Side-chain substitutions in a minibinder against small ubiquitin-related modifier 2-B

The target was small ubiquitin-related modifier 2-B.

Target sequence: MADDKPKEGVKTENNDHINLKVAGQDGSVVQFKIKRHTPLNKLMKAYCERQGLSMRQIRFRFDGQPINETDTPAQLEMEDEDTIDVFQQQTGGSY

Starting binder sequence: SDSDLEGYSEEARRIARAAAREFEELKRRGLLTPEGLEAFFARAGRALAEAMPESGFFDFFFLIADDVSDRDFDLAISLFFKHLRANQARLRQ

Here is the predicted structure of the unmutated complex.
């Protein structure tokens, strides 16, 4: 076991965070800076709180694929400045 | 990591680190409660809104709330935006 304690001079790699854009159907873009290991449901919840939307009213997609609640940027191999697209949940009465 | 707040002034980073220490104290004492979080965001939100742009306040939030439970996160995010909006309204004047 290493007996050397970290010092403030020891730098952690600064690529633990990425900037993600969340693009709404109305043309709006909201940017979030999050850690690559943060579950994306936290970003989605923050987006809904900011926009006054309900999670049940919208869907989030990355590269055309639905984002699952436990997915992380690392798991989906997201890169800095990537975009998440928001779509309206299909309304009742459609197949 | 401190790199989370890279690009903000040293004063802003100092204020954010002090706020993060306060949040960790709440966690340690088991005070991530509605009352504790409300008081924390009221204080920290005011200090941070005076020290940094809105983007820095978002960065701070994800720094401190990244590792809390889903339940605590839901409460924290709601209270965070309540105080962010109040600060934005004040600063816009």
């Amino acid at each position: 076991m290493a007996d050397d304690k970290p010092k403030e001079g020891v730098k952690t790699e600064n690529n633990d965070h990425i900037n993600l854009k969340v693009a709404g159907q109305d043309g709006s873009v909201v940017q979030f800076k999050i850690k690559r290991h943060t579950p994306l449901n936290k970003l989605m919840k923050a987006y809904c709180e900011r926009q006054g939307l309900s999670m049940r009213q919208i869907r989030f997609r990355f590269d055309g694929q639905p984002i699952n609640e436990t997915d992380t940027p690392a798991q989906l191999e997201m890169e800095d400045e990537d975009t998440i697209d928001v779509f309206q949940q299909q309304t009742g009465g459609s197949y | 990591s401190d790199s989370d707040l890279e690009g903000y002034s040293e004063e802003a980073r100092r204020i954010a680190r002090a706020a993060a220490r306060e949040f960790e104290e709440l966690k340690r004492r088991g005070l991530l409660t509605p009352e504790g979080l409300e008081a924390f965001f009221a204080r920290a939100g005011r200090a941070l809104a005076e020290a940094m742009p809105e983007s820095g306040f978002f960065d701070f939030f994800f720094l401190i709330a990244d590792d809390v439970s889903d339940r605590d996160f839901d409460l924290a995010i709601s209270l965070f935006f309540k105080h962010l909006r109040a600060n934005q309204a004040r600063l816009r004047q």

Every structure and outcome described here was predicted by computation, and none was measured in an experiment.

The first variant combined D4Y, L63H and I77L in the binder, and it ranked better than the start. In the loop near the binder's amino terminus, tyrosine did what aspartate had done, resting against target H17 and keeping a backbone hydrogen bond to target K33. In helix 3, L63 had grazed target K35, while H63 found no lasting partner. In helix 4, leucine at 77 kept isoleucine's contacts with target A46 and E49 and also reached K45. That wider fit may have helped, but the substitutions came together and none could take the credit alone. All three went into the reference, the best design so far, on which the next variant was built.

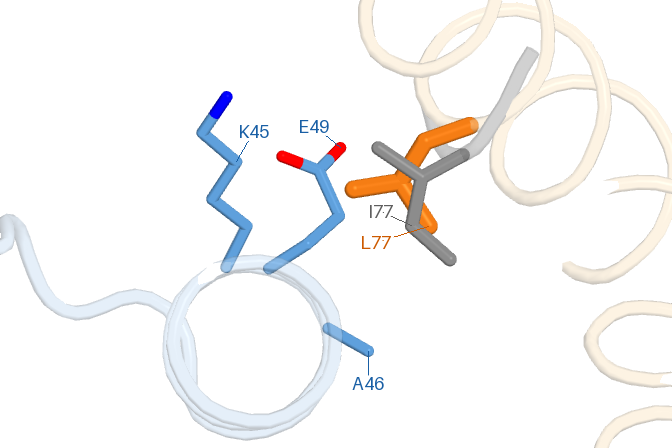
Binder substitution I77L beside target K45, A46 and E49, with the old side chain in gray, the new one in orange and the target's residues in blue. In every panel, a dashed line is a polar contact in that particular model; the text goes by what most predictions agree on, which may be fewer bonds.

Next came D74W, in binder helix 4, which ranked worse than the reference. The aspartate had lain against target K45 and formed a salt bridge with it. Tryptophan still touched the lysine but could not pair with its charge, and the neighboring binder F73 lost its own contact with K45. The large ring may have disturbed the local packing. D74 stayed.

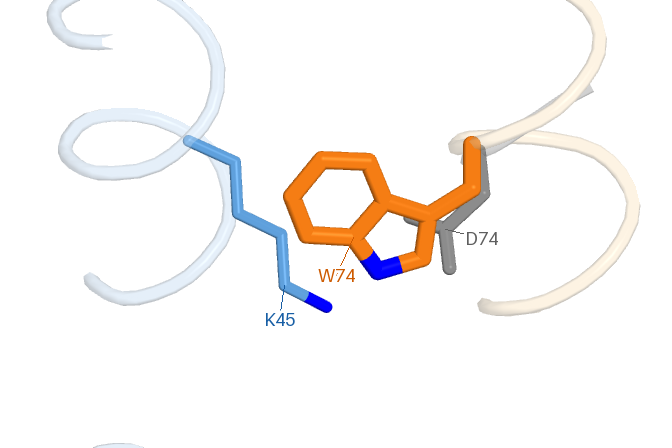
Binder substitution D74W beside target K45.

With D66A, in the loop after binder helix 3, the design ranked better. Alanine gave up a salt bridge to target K35, yet it still touched that residue and kept the backbone hydrogen bond to target K42. Binder A65 gained a backbone hydrogen bond to K42 as well, while binder F58 lost contact with target F32. Perhaps the smaller side chain let the backbone settle more favorably, which can be worth more than a charge pair exposed to water. A66 joined the reference.

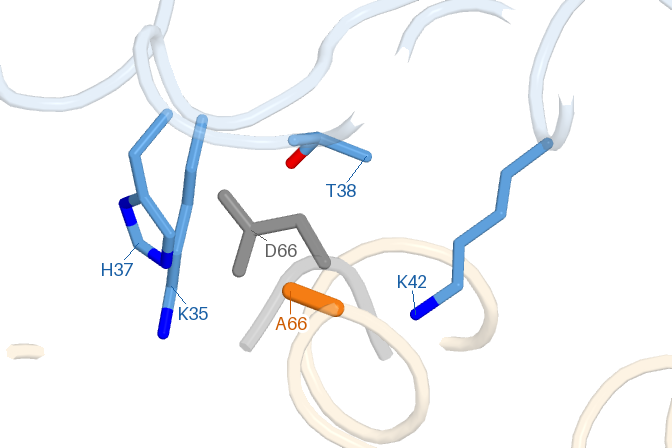
Binder substitution D66A with target K35, H37, T38 and K42.

Y4L, back in the binder's amino-terminal loop, ranked worse. Leucine leaned on target K33, but lacked tyrosine's contact with target H17 and its backbone hydrogen bond to K33. Farther away, binder D59 lost a salt bridge to target K33, binder A65 its hydrogen bond to target K42, and binder A66 its contact with target K35. New contacts from binder F58 to target F32 and A46 apparently did not make up the difference, and the tyrosine was kept.

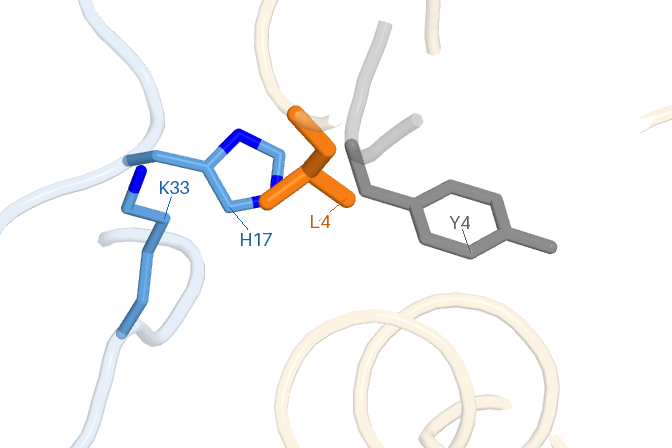
Binder substitution Y4L with target H17 and K33.

A variant carrying Y8F, F62I and L79A ranked worse and was set aside. Binder positions 8, in a loop, and 79, in helix 4, had no stable contact with the target before or after. F62, in helix 3, had nestled among target F32, I34, K42, L43 and A46, where a strand runs alongside a helix. Isoleucine reached only I34, and binder Y4 lost its backbone hydrogen bond to target K33. A short, branched side chain probably filled this groove poorly, although the other substitutions could have affected the binder's own fold.

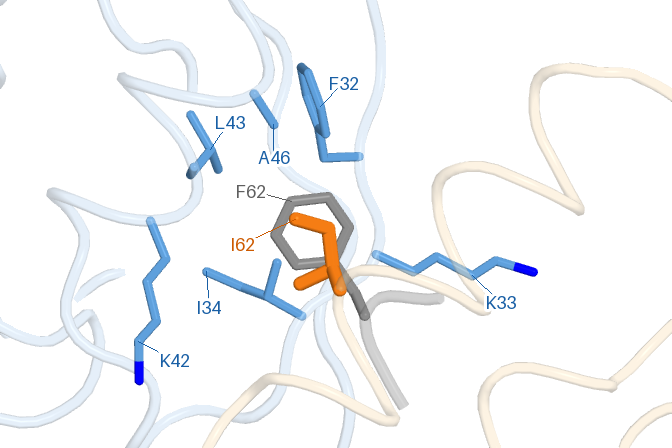
Binder substitution F62I among target F32, K33, I34, K42, L43 and A46.

L77S, in binder helix 4, ranked far worse. Leucine had covered K45 and A46 on the target's helix, whereas serine only brushed E49. Binder F81 picked up a contact with target A46, but the design did not recover. The likely lesson was that the methyl group of alanine and the hydrocarbon stem of lysine form a nonpolar patch, which a small polar side chain leaves uncovered. The reference kept L77.

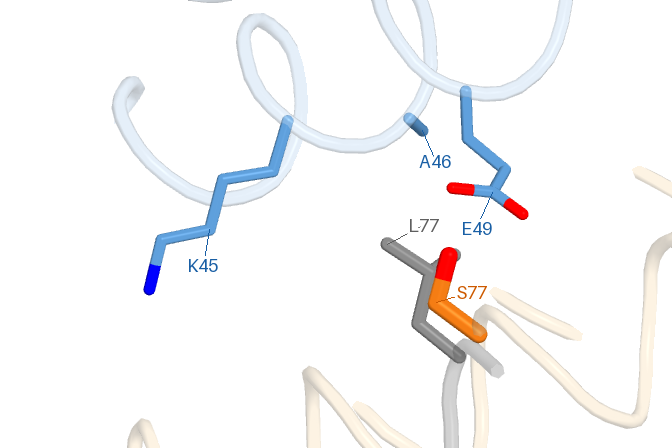
Binder substitution L77S facing target K45, A46 and E49.

When D74R was tried in the same binder helix, it ranked worse. The salt bridge to target K45 disappeared, and arginine made no lasting contact in its place. Putting a positive charge beside a lysine plausibly turned attraction into repulsion, and the aspartate remained.

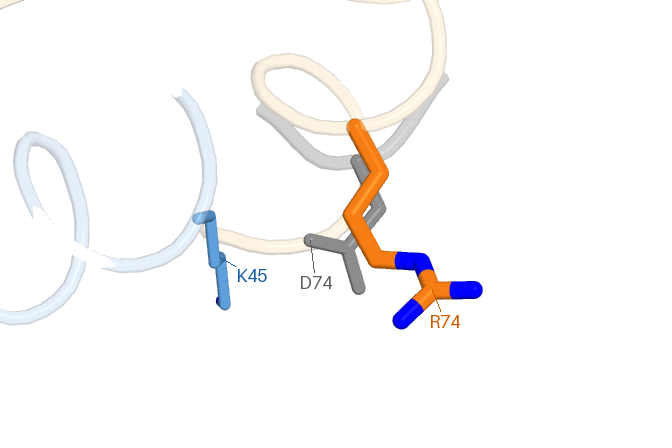
Binder substitution D74R near target K45.

The substitution L77V ranked worse than the reference. Valine held on to target A46 but no longer reached target K45, which binder D74 now lay against. The setback was smaller than with serine, suggesting that nonpolar character supplied part of what this position needed and leucine's length supplied the rest. Leucine was retained.

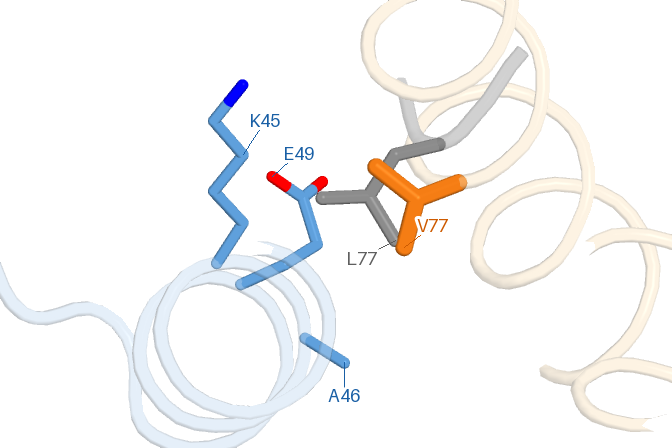
Binder substitution L77V facing target K45, A46 and E49.

F62M, in binder helix 3, ranked better and became part of the reference. Methionine touched target I34 and A46, giving up the ring's contacts with F32, K42 and L43. Around it the interface rearranged. Binder F58 moved from target R50 onto F32 and A46, and binder H63 gained a hydrogen bond to target H17, while target K33 lost its backbone hydrogen bond with binder Y4 and its salt bridge with binder D59. A flexible, unbranched side chain may have occupied the groove while leaving its neighbors more room. The contacts of position 62 alone would not have foretold the improvement.

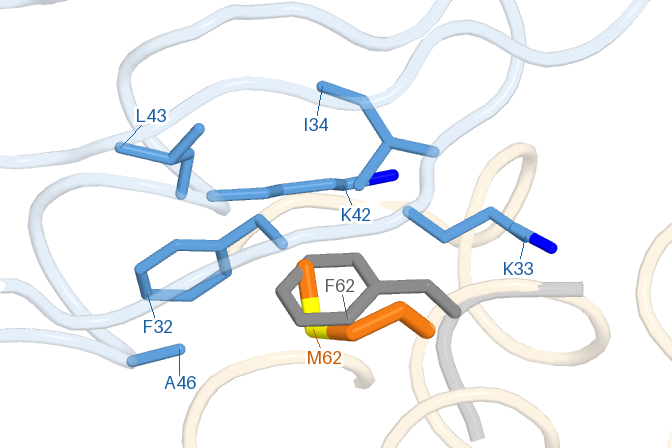
Binder substitution F62M among target F32, K33, I34, K42, L43 and A46.

Together, V68Y and F81K ranked far worse, and neither was kept. At binder loop position 68, the backbone hydrogen bond to target K42 survived the change. In helix 4, F81 had lain across target E49 and R50; lysine touched E49 and formed a salt bridge with it, but left R50. Binder F58 and M62 both came away from target A46, and binder A65 lost its hydrogen bond to target K42. There were gains too, with backbone hydrogen bonds from binder Y4 and E6 to target K33 and a contact from binder E54 to target R50. Losing the aromatic ring at 81 seemed the likelier cause of the decline, though it was not tested alone.

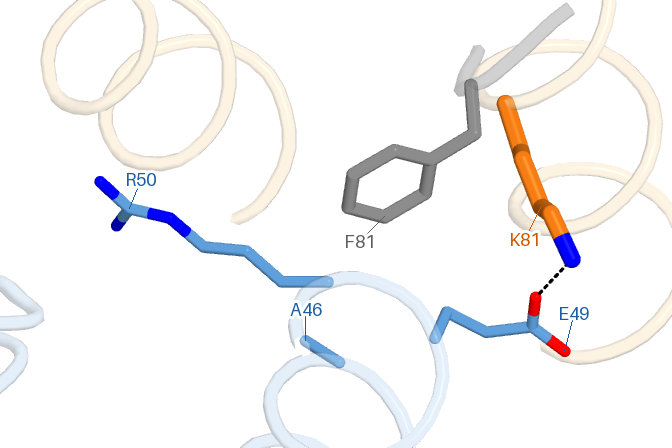
Binder substitution F81K with target A46, E49 and R50.

The combination of D59Y, M62F and R85Y ranked worse. In binder helix 3, tyrosine at 59 added target F32 to the existing contact with K33, and phenylalanine at 62 regained its broad set of contacts in the groove. In helix 4, R85 had only skimmed target E49, and tyrosine there had no consistent partner. Binder Y4 recovered its backbone hydrogen bond to target K33, but binder F58 lost target A46 and binder L77 lost target E49. The result agreed with the earlier preference for methionine at 62, without showing what either new tyrosine contributed. The reference was unchanged.

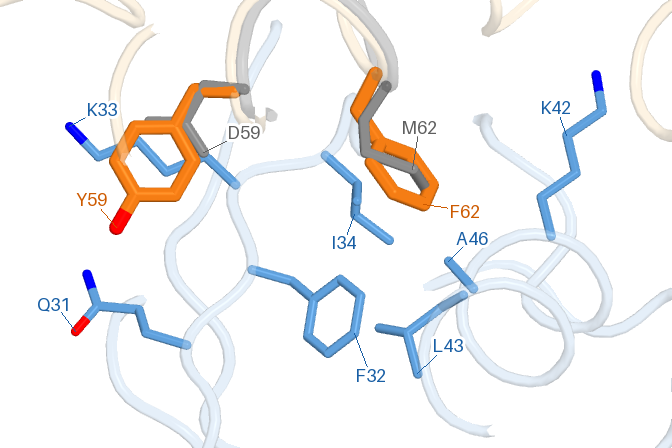
Binder substitutions M62F and D59Y with target Q31, F32, K33, I34, K42, L43 and A46.

Pairing S1T with F73D gave a variant that ranked far worse. In the reference, S1 at the binder's tip had lightly touched target D16 and H17, while F73 in helix 4 had rested on target K42 and K45. The variant could not be placed reliably on the target, so its new contacts were unknown. An aspartate near lysines might sound attractive, but the ring's cover of their hydrocarbon stems probably mattered more. That remained an inference, since S1T came with it, and both were dropped.

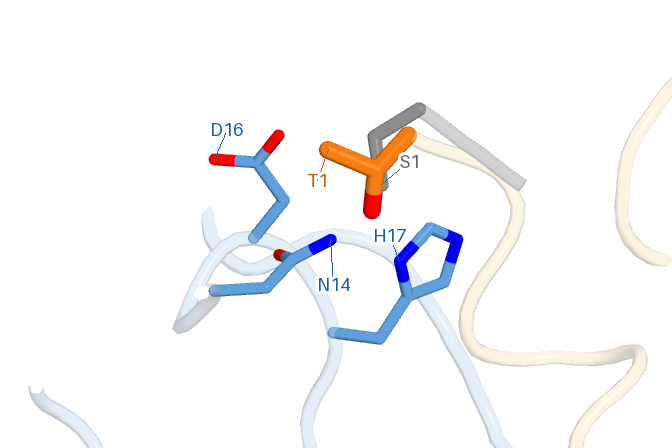
Binder substitution S1T near target N14, D16 and H17, with the variant superimposed on the earlier design's pose.

F57Q and F58I, adjacent in binder helix 3, ranked better as a pair. Position 57 did not engage the target with either side chain. F58 had touched target F32 and A46, and isoleucine instead lay against F32 and R50. Binder E54 gained a salt bridge to target R50 and binder M62 reached target L43, although binder D67 lost a salt bridge to target K35. The smaller residue at 58 may have let the helix sit more snugly in the groove. Both substitutions were carried forward.

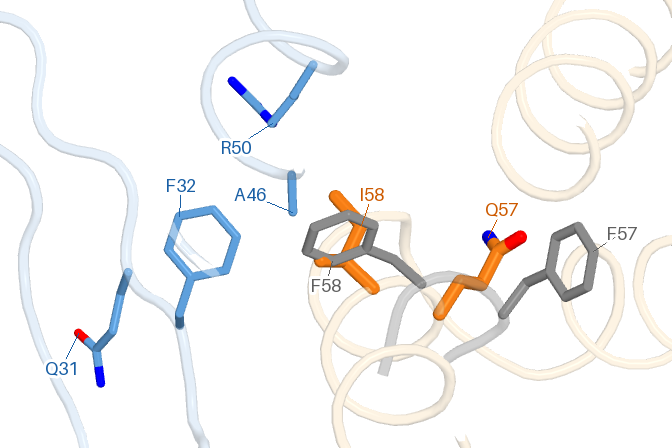
Binder substitutions F58I and F57Q with target Q31, F32, A46 and R50.

E10H, in binder helix 1, ranked about the same as the reference. Neither glutamate nor histidine made a persistent contact with the target, which fitted the lack of effect. E10 was left in place.

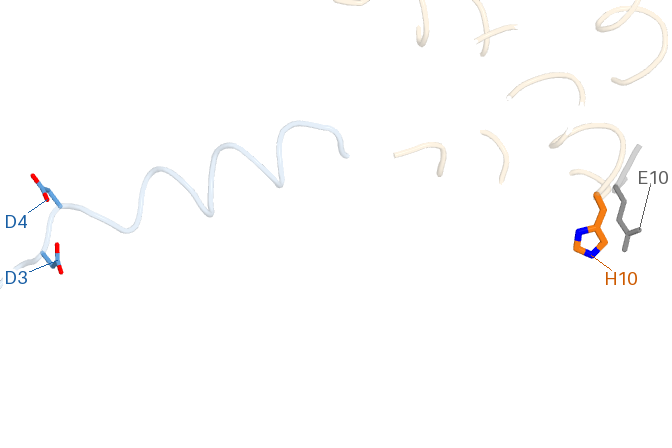
Binder substitution E10H with target D3 and D4.

With D74L, in binder helix 4, the ranking was essentially unchanged. Leucine replaced the salt bridge to target K45 with packing against the same residue. The charge pair therefore appeared dispensable, at least in this reference, and the earlier results with tryptophan and arginine may have owed more to bulk and positive charge. The reference kept its aspartate.

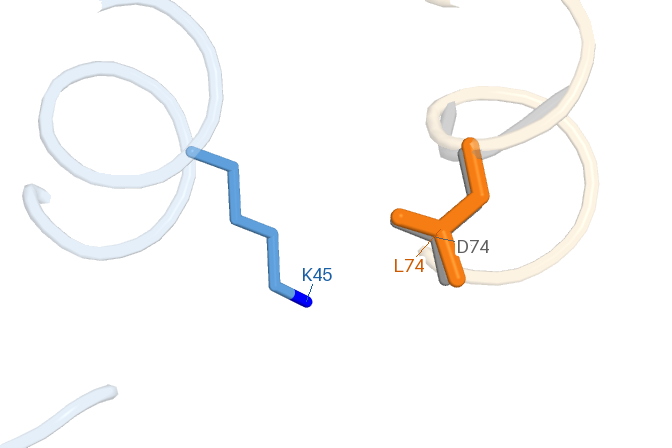
Binder substitution D74L beside target K45.

I58F, which restored the original residue in binder helix 3 while keeping Q57, ranked worse. Both side chains touched target R50, but phenylalanine lay on target A46 where isoleucine had reached target F32. This variant isolated position 58 and showed that isoleucine was favored in its own right, possibly because its compact shape fitted better beside binder M62. I58 stayed.

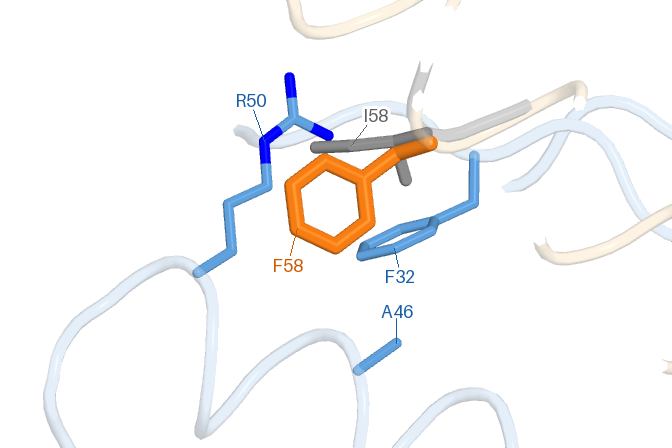
Binder substitution I58F with target F32, A46 and R50.

A variant with E10K, S78Q and R85M ranked about level with the reference. Binder position 10 again had no regular partner. In helix 4, glutamine at 78 grazed target E49 just as serine had, and methionine at 85 lost arginine's faint contact with that residue. These positions seemed too peripheral to matter much, and none of the substitutions was adopted.

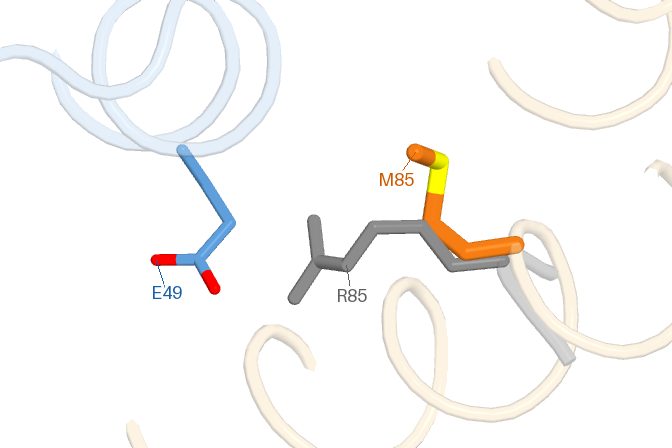
Binder substitution R85M near target E49.

D59T, in binder helix 3, ranked about the same. Threonine still lay against target K33 but lost aspartate's hydrogen bond to its backbone. Meanwhile binder Y4 exchanged its packing against K33 for a backbone hydrogen bond to it. The gains and losses may have cancelled, and D59 was retained.

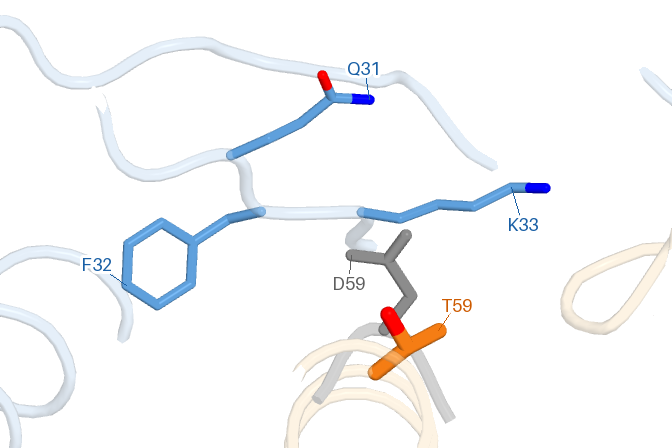
Binder substitution D59T with target Q31, F32 and K33.

The best design overall was thus the reference established by F57Q and F58I, which also carried D4Y, F62M, L63H, D66A and I77L. It ranked far better than the start, and its interface was predicted with confidence.

Final binder sequence: SDSYLEGYSEEARRIARAAAREFEELKRRGLLTPEGLEAFFARAGRALAEAMPESGQIDFFMHIAADVSDRDFDLALSLFFKHLRANQARLRQ

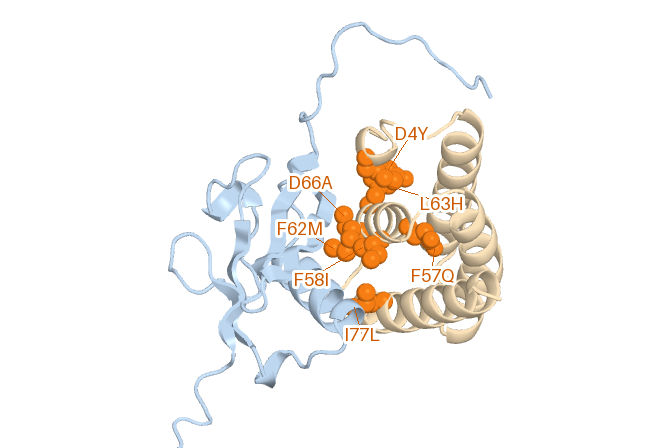
The whole final complex, with the target in pale blue, the binder in pale orange and the side chains that differ from the start as orange spheres.

So what did this target want from a binder? Above all, the predictions favored well-fitted nonpolar side chains along the groove between its strand and helix. From binder helix 3, that meant a compact isoleucine at 58 against target F32 and R50, and a flexible methionine at 62 among target I34, K42, L43 and A46. Each ranked better than phenylalanine. From helix 4, it meant a leucine at 77 long enough to span target K45, A46 and E49, flanked by binder F73 on target K42 and K45 and binder F81 on target E49 and R50. The case for those two rings was less direct, because each was replaced only alongside another substitution.

Around that core, the predictions favored tyrosine at binder position 4, against target H17 and K33, and a small alanine at 66, in a stretch where binder residues 65, 66 and 68 made backbone hydrogen bonds to target K42. Polar side-chain contacts looked more negotiable, since binder position 74 accepted aspartate or leucine and position 59 aspartate or threonine. The things to avoid, for predicted binding, were a short or polar residue at 77, a very bulky or positive one at 74, leucine at 4, and probably isoleucine at 62 or a charged residue in place of either ring at 73 and 81.